# Designing a minibinder against a RelE/ParE family toxin

A tryptophan on a β-strand, beside two phenylalanines, distinguishes the binding site on this type II toxin-antitoxin system RelE/ParE family toxin from Rhodobacterales. All structures and binding effects described here were computed rather than measured.

Target sequence: MKVLLTATAEECLRAIWNHDRHYSETLADGFQRDIDRFMRDMIGDNPEIGHVWHAPRGIRRLIFRKRHNIFYVVRDGSAWILFIFDGRMDINQQIAEAGLDVETLIGRPDV

Starting minibinder, 82 residues: MSRFQELKERVMGRVRKGMSEEEIKEILREAYEDVKREDPEFKITLLFMIALVRSVASELGLSGEEMRRLISILLEVVKELQ

Modelled complex:
């Protein structure tokens, strides 16, 4: 299955790259290649590999190297990567503390 | 230019170091409202806006603590506008 990145997912990867390159540009570039290959190989070969994270919208979550959360959805025969977040961010707790529900959180990002 | 990149550039043009939380809150409120105004049927999620704040924080070289503070401010804005 074709794996596609939304504009939002591309910016998530860019933010990771910008942070990492301050320590090592070689490692930052390598990470980008590794996660891109991982997504194409794992999700492309098995689109149901990620655990269902949000059932009503069909959003799945796959973890790369025990740290990076990859959120994706399968639509129209393609796997769309929506977001990529560091596992240290407790998004669910922050949503609960703000008094927001999952429906406010979930929508269709721009491409 | 994508909508994400347009919003990012608008926020980047206004945010600077040393701004009060109230000033940042106004900037984020305006960005969120602009998205809703330009596309009333556009379903933007908090994840989209969180990704926006993270991208801005990255470009500005903010610490993880500063980034978490910005996300907290964003959550307050979204709650107020619900």

Initially, binder helix 3 lay against the target's W53, F83 and F85, helix 1 met its E11, and helix 4 covered its M89, Q94 and L100. Each binder mutant was compared with the parent sequence, the best design up to that point.

## 1. L47I+I71L

For L47I+I71L, predicted affinity held roughly steady, and the parent sequence was retained. L47 in helix 3 had rested on the target's W53, F83, F85 and I91, and I71 in helix 4 on its M89. Both replacements preserved hydrophobicity while altering branching, but the mutant could not be placed reliably, leaving their fit uncertain.

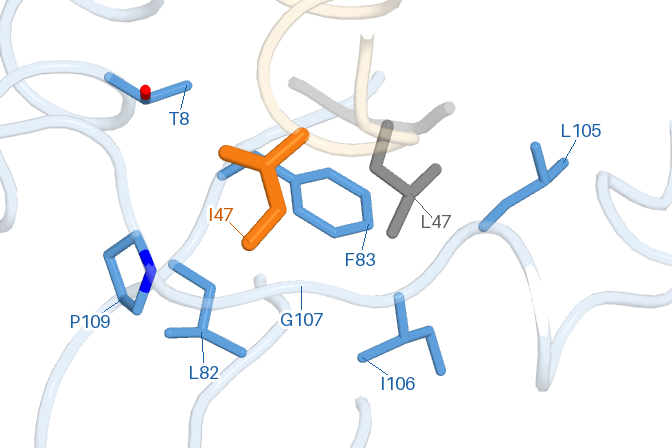
L47I near target F83, L105 and I106, with the old side chain gray, the new one orange and target residues blue. In every panel, a dashed line is a polar contact in that particular model; a bond that most other predictions lack is treated as absent in the text.

## 2. D39E+K43E

The computed effect of D39E+K43E was strongly favorable for binding, and this mutant became the parent sequence. Loop residue D39 had lacked a stable contact, whereas the longer E39 formed a salt bridge with target R57. In helix 3, K43 had placed a positive charge near that arginine; E43 instead lay against target W53 and L105.

The binder shifted, bringing its E41 against target H54 and R57, with a hydrogen bond to the histidine, while its E59 lost a hydrogen bond to target N18. Better charge complementarity plausibly explained the gain, although neither replacement was tested alone.

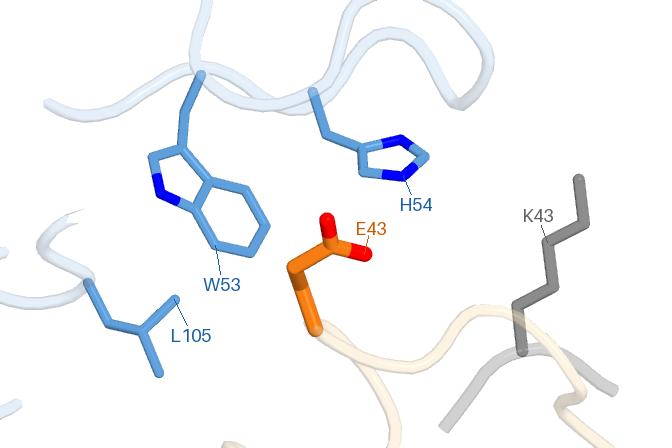
K43E beside target W53, H54 and L105, with the old binder superposed on the new pose.

## 3. P40V+E43R

For P40V+E43R, binding was expected to fall sharply, and the mutant was discarded. The loop proline had only grazed target R57, and valine made no lasting contact. R43 hydrogen-bonded to the backbone of target W53, but binder L47 and V78 lost contact with target L105 and L100, respectively. Restored positive charge or a loosened loop could have been responsible.

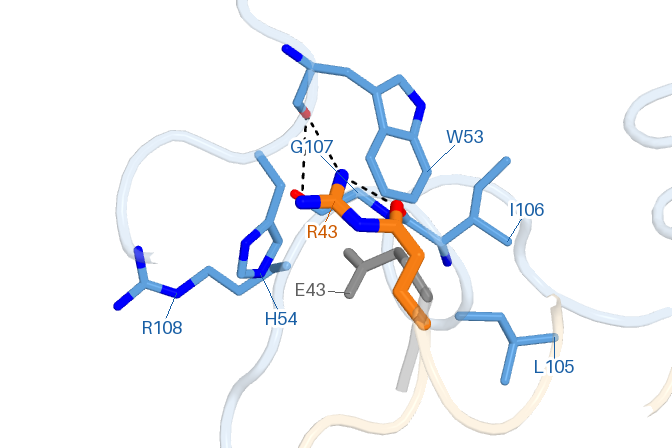
E43R beside target W53, H54, L105 and I106.

## 4. K8Q+E39Y

Following K8Q+E39Y, the modelled complex showed severely impaired binding, so neither replacement was kept. K8 in helix 1 had paired with target E11, despite the nearby like charge of target R14, and E39 with target R57. No dependable pose emerged, perhaps because neutral side chains could sustain neither salt bridge.

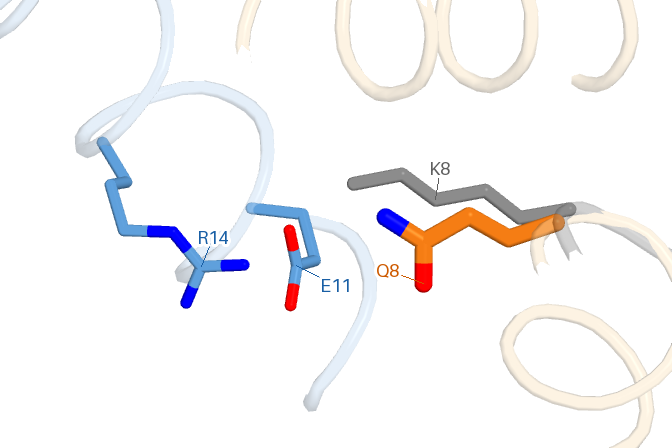
K8Q beside target E11 and R14.

## 5. Q5R+I27V

For Q5R+I27V, predicted affinity improved, establishing a new parent sequence. Q5 in helix 1 had scarcely reached target E11. The long, cationic arginine formed salt bridges with target E10 and E11 and leaned on its A7. Position 27 in helix 2 had no stable target contact with either residue, making R5 the likelier, though unproven, contributor.

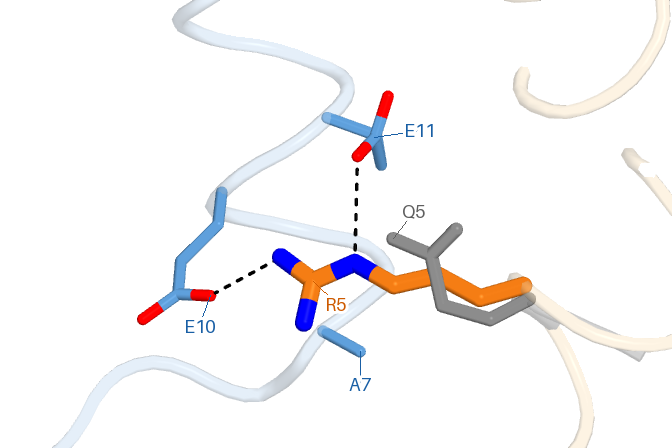
Q5R beside target A7, E10 and E11.

## 6. F4V+E41T

F4V+E41T was computed to be highly unfavorable for binding and was rejected. F4 in helix 1 had covered target T8 and E11, while loop residue E41 had engaged target H54 and R57. The shorter replacements may have fallen short of these partners, but the pose was too uncertain to tell.

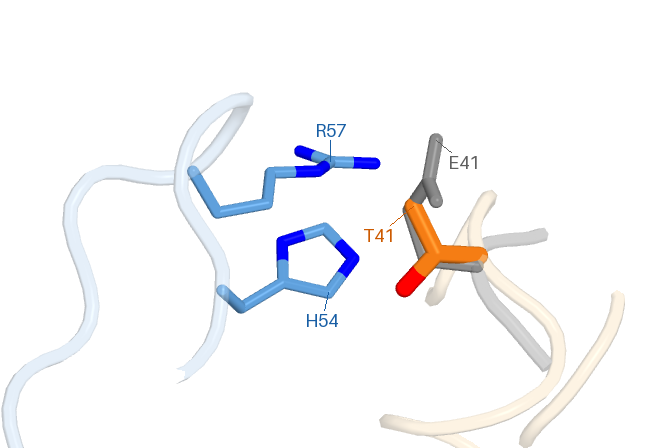
E41T near target H54 and R57, with the mutant superposed on the parent's pose.

## 7. I71V

For I71V, binding was predicted to fall, and isoleucine was retained. I71 now packed against target Q94, which valine, one carbon smaller, only brushed. Binder R68 also lost its salt bridge to target D90, suggesting that bulk at position 71 helped seat helix 4.

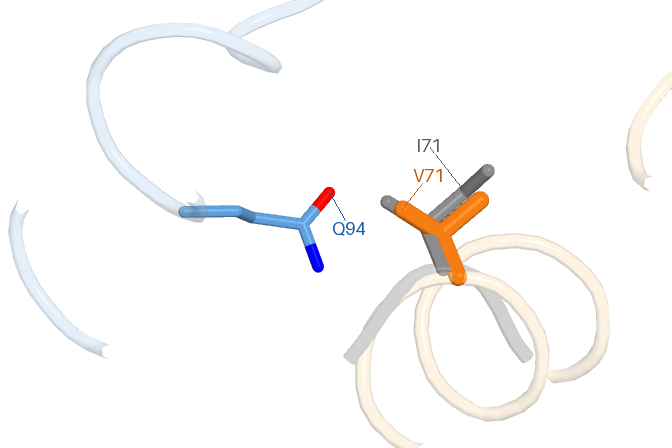
I71V beside target Q94.

## 8. F4Y+E41D

Following F4Y+E41D, modelled binding was greatly impaired, and the parent sequence stood. Tyrosine added a hydroxyl to the ring facing target T8 and E11; aspartate preserved the charge facing target H54 and R57 but shortened its reach. No reliable pose was obtained. As in mutant 6, shortening residue 41 may have been costly, but position 4 changed both times too.

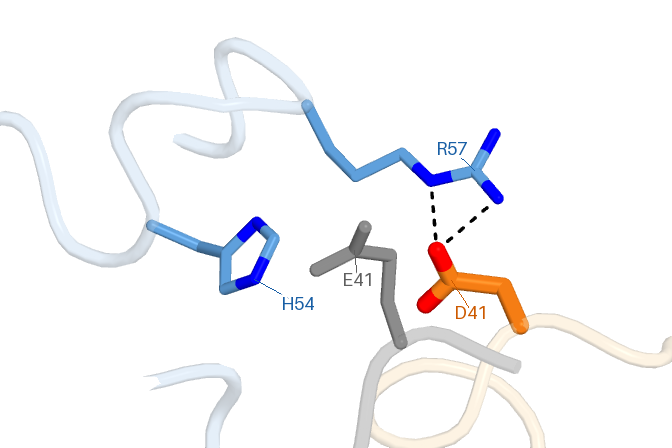
E41D beside target H54 and R57.

## 9. E43N

For E43N, predicted affinity stayed about level, and glutamate was kept. Asparagine lay against the same target residues, W53 and L105. A negative charge therefore seemed dispensable here, so any benefit of the earlier K43E may have come from removing the lysine.

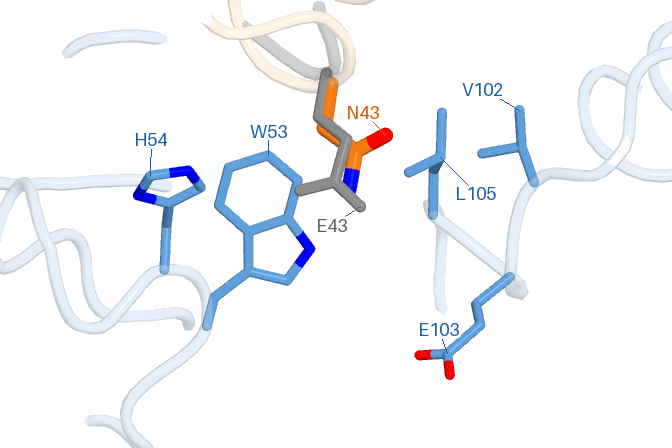
E43N beside target W53, H54 and L105.

## 10. R5E+R68N

The computed effect of R5E+R68N was unfavorable for binding, and both arginines were retained. E5 exchanged the salt bridges to target E10 and E11 for a like charge beside E11. In helix 4, N68 preserved a backbone hydrogen bond to target Q94 but lost the salt bridge to D90. Both acidic sites appeared to prefer a cation, although their contributions were not separated.

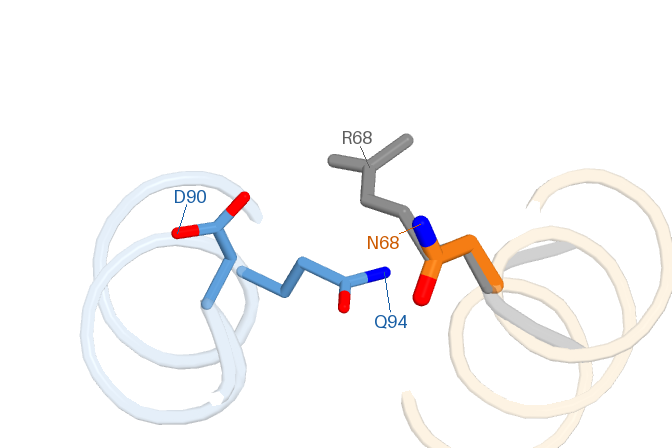
R68N beside target D90 and Q94.

## 11. E43R+F48Q

For E43R+F48Q, binding was expected to drop steeply, and the mutant was set aside. E43 had lain against target W53 and L105, and F48 in helix 3 against target F83. The mutant had no credible pose. Returning positive charge to the vicinity of target R57 and losing an aromatic contact were both possible causes.

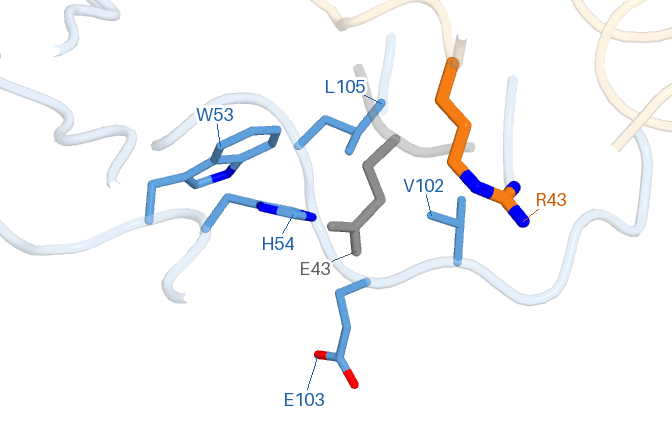
E43R near target W53, H54 and L105, with the mutant superposed on the parent's pose.

## 12. L47D+F48Q

Following L47D+F48Q, the complex showed much weaker predicted binding, and the parent sequence remained. L47 had nestled among target W53, F71, F83, F85 and L105, with F48 also touching F83. The mutant could not be positioned with confidence. Burying polar groups, particularly a carboxylate, against this nonpolar surface would probably have carried a large desolvation cost.

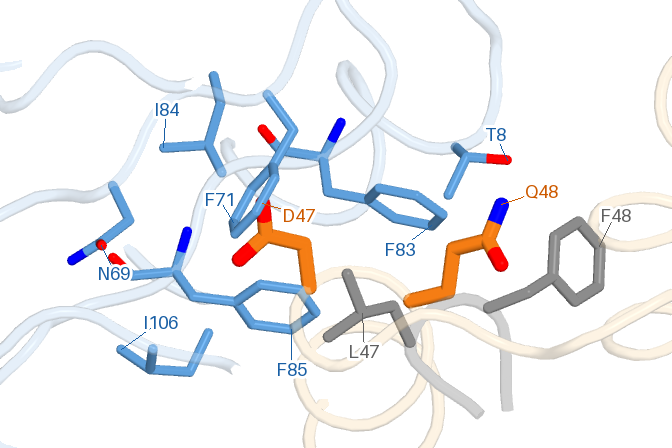
L47D+F48Q near target F71, F83 and F85, with the mutant superposed on the parent's pose.

## 13. G13A

For G13A, predicted affinity declined, and glycine was kept. Neither residue at this helix 1 position held a target contact. Elsewhere, binder I50 lost target I91 while binder M67 gained it, among other rearrangements. The added methyl group may have disturbed the binder's own packing, but the contacts did not explain the decline.

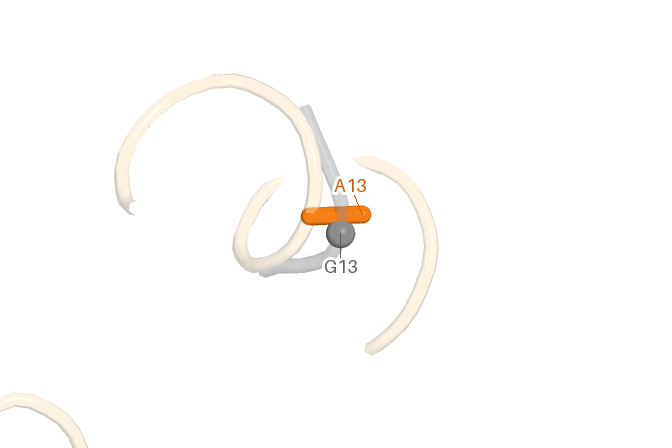
G13A, with no target residue close enough to be drawn.

## 14. E39Q+S72H

E39Q+S72H was modelled as strongly unfavorable for binding and was dropped. Glutamine matched E39 in length but lacked the charge that paired with target R57, while histidine enlarged a helix 4 residue that had just skimmed target Q94. The pose was unresolved. As in mutant 4, losing the salt bridge was a plausible but unisolated cause.

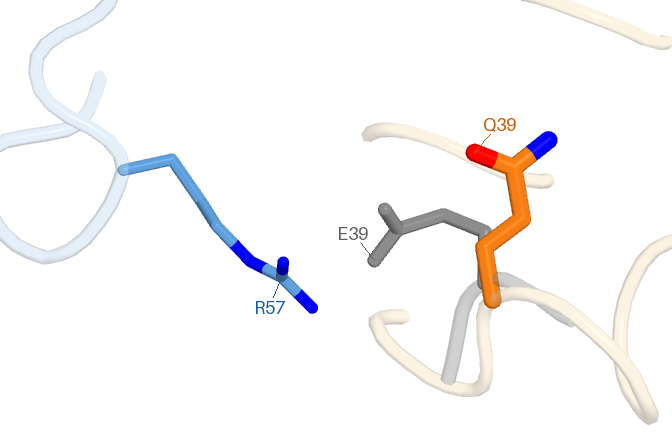
E39Q near target R57, with the mutant superposed on the parent's pose.

## 15. E43K+I44W

For E43K+I44W, binding was predicted to fall markedly, and neither replacement was adopted. Lysine displaced the glutamate beside target W53 and L105, and tryptophan displaced a helix 3 isoleucine fitted against target H54, R57 and I59. No trustworthy pose resulted. Charge repulsion from target R57, crowding by the indole, or both may have contributed.

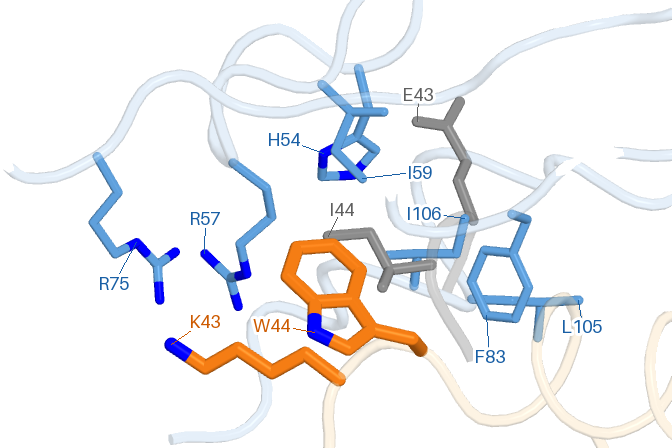
E43K+I44W near target H54, R57, I59 and L105.

## 16. R54I

Following R54I, the modelled complex showed improved binding, and the replacement was carried forward. In helix 3, both arginine and isoleucine contacted target F85 and M89, and binder R5 gained packing against target E11. Isoleucine probably suited the two nonpolar partners better because it covered them without bringing a charge.

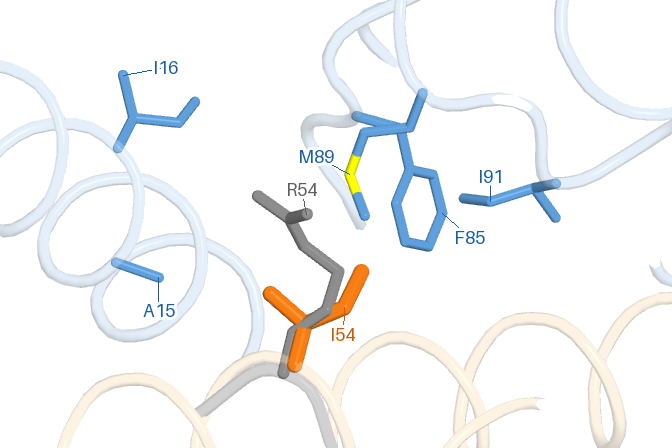
R54I beside target F85, M89 and I91.

## What the predictions favored

The best design, mutant 16, carried Q5R+I27V+D39E+K43E+R54I and was predicted to bind far better than the starting minibinder, with a confidently modelled interface.

Final sequence: MSRFRELKERVMGRVRKGMSEEEIKEVLREAYEDVKREEPEFEITLLFMIALVISVASELGLSGEEMRRLISILLEVVKELQ

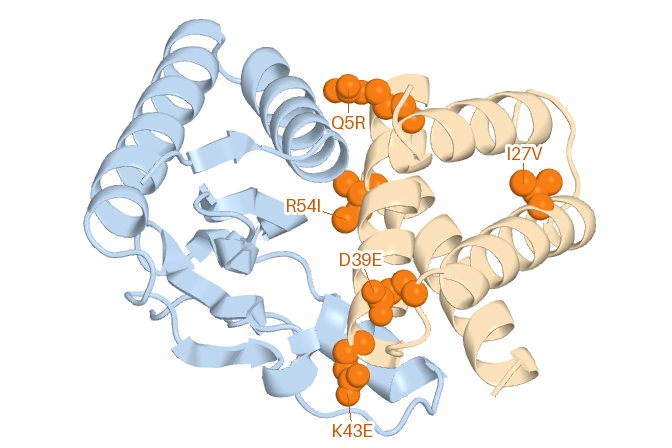
The final complex, with the target pale blue, the binder pale orange and side chains differing from the start as orange spheres.

The predictions favored a hydrophobic center on binder helix 3: L47, F48 and I54 over the target's aromatic residues and M89, with I44 against its H54 and I59. Alongside, binder I71 was preferred to valine against target Q94, and binder F4 covered target T8 and E11.

Around this center, they favored complementary charges, although that evidence came largely from paired replacements. Binder R5 and K8 faced the target's E10/E11 patch, binder R68 met target D90, and glutamates at binder positions 39 and 41 reached target R57 and H54. Binder position 43 accepted glutamate or asparagine.

The features to avoid, by these predictions, were a cation at binder position 43, polar residues at 47 and 48, a neutral residue at 39, shorter side chains at 41 or 71, tryptophan at 44 and alanine in place of G13.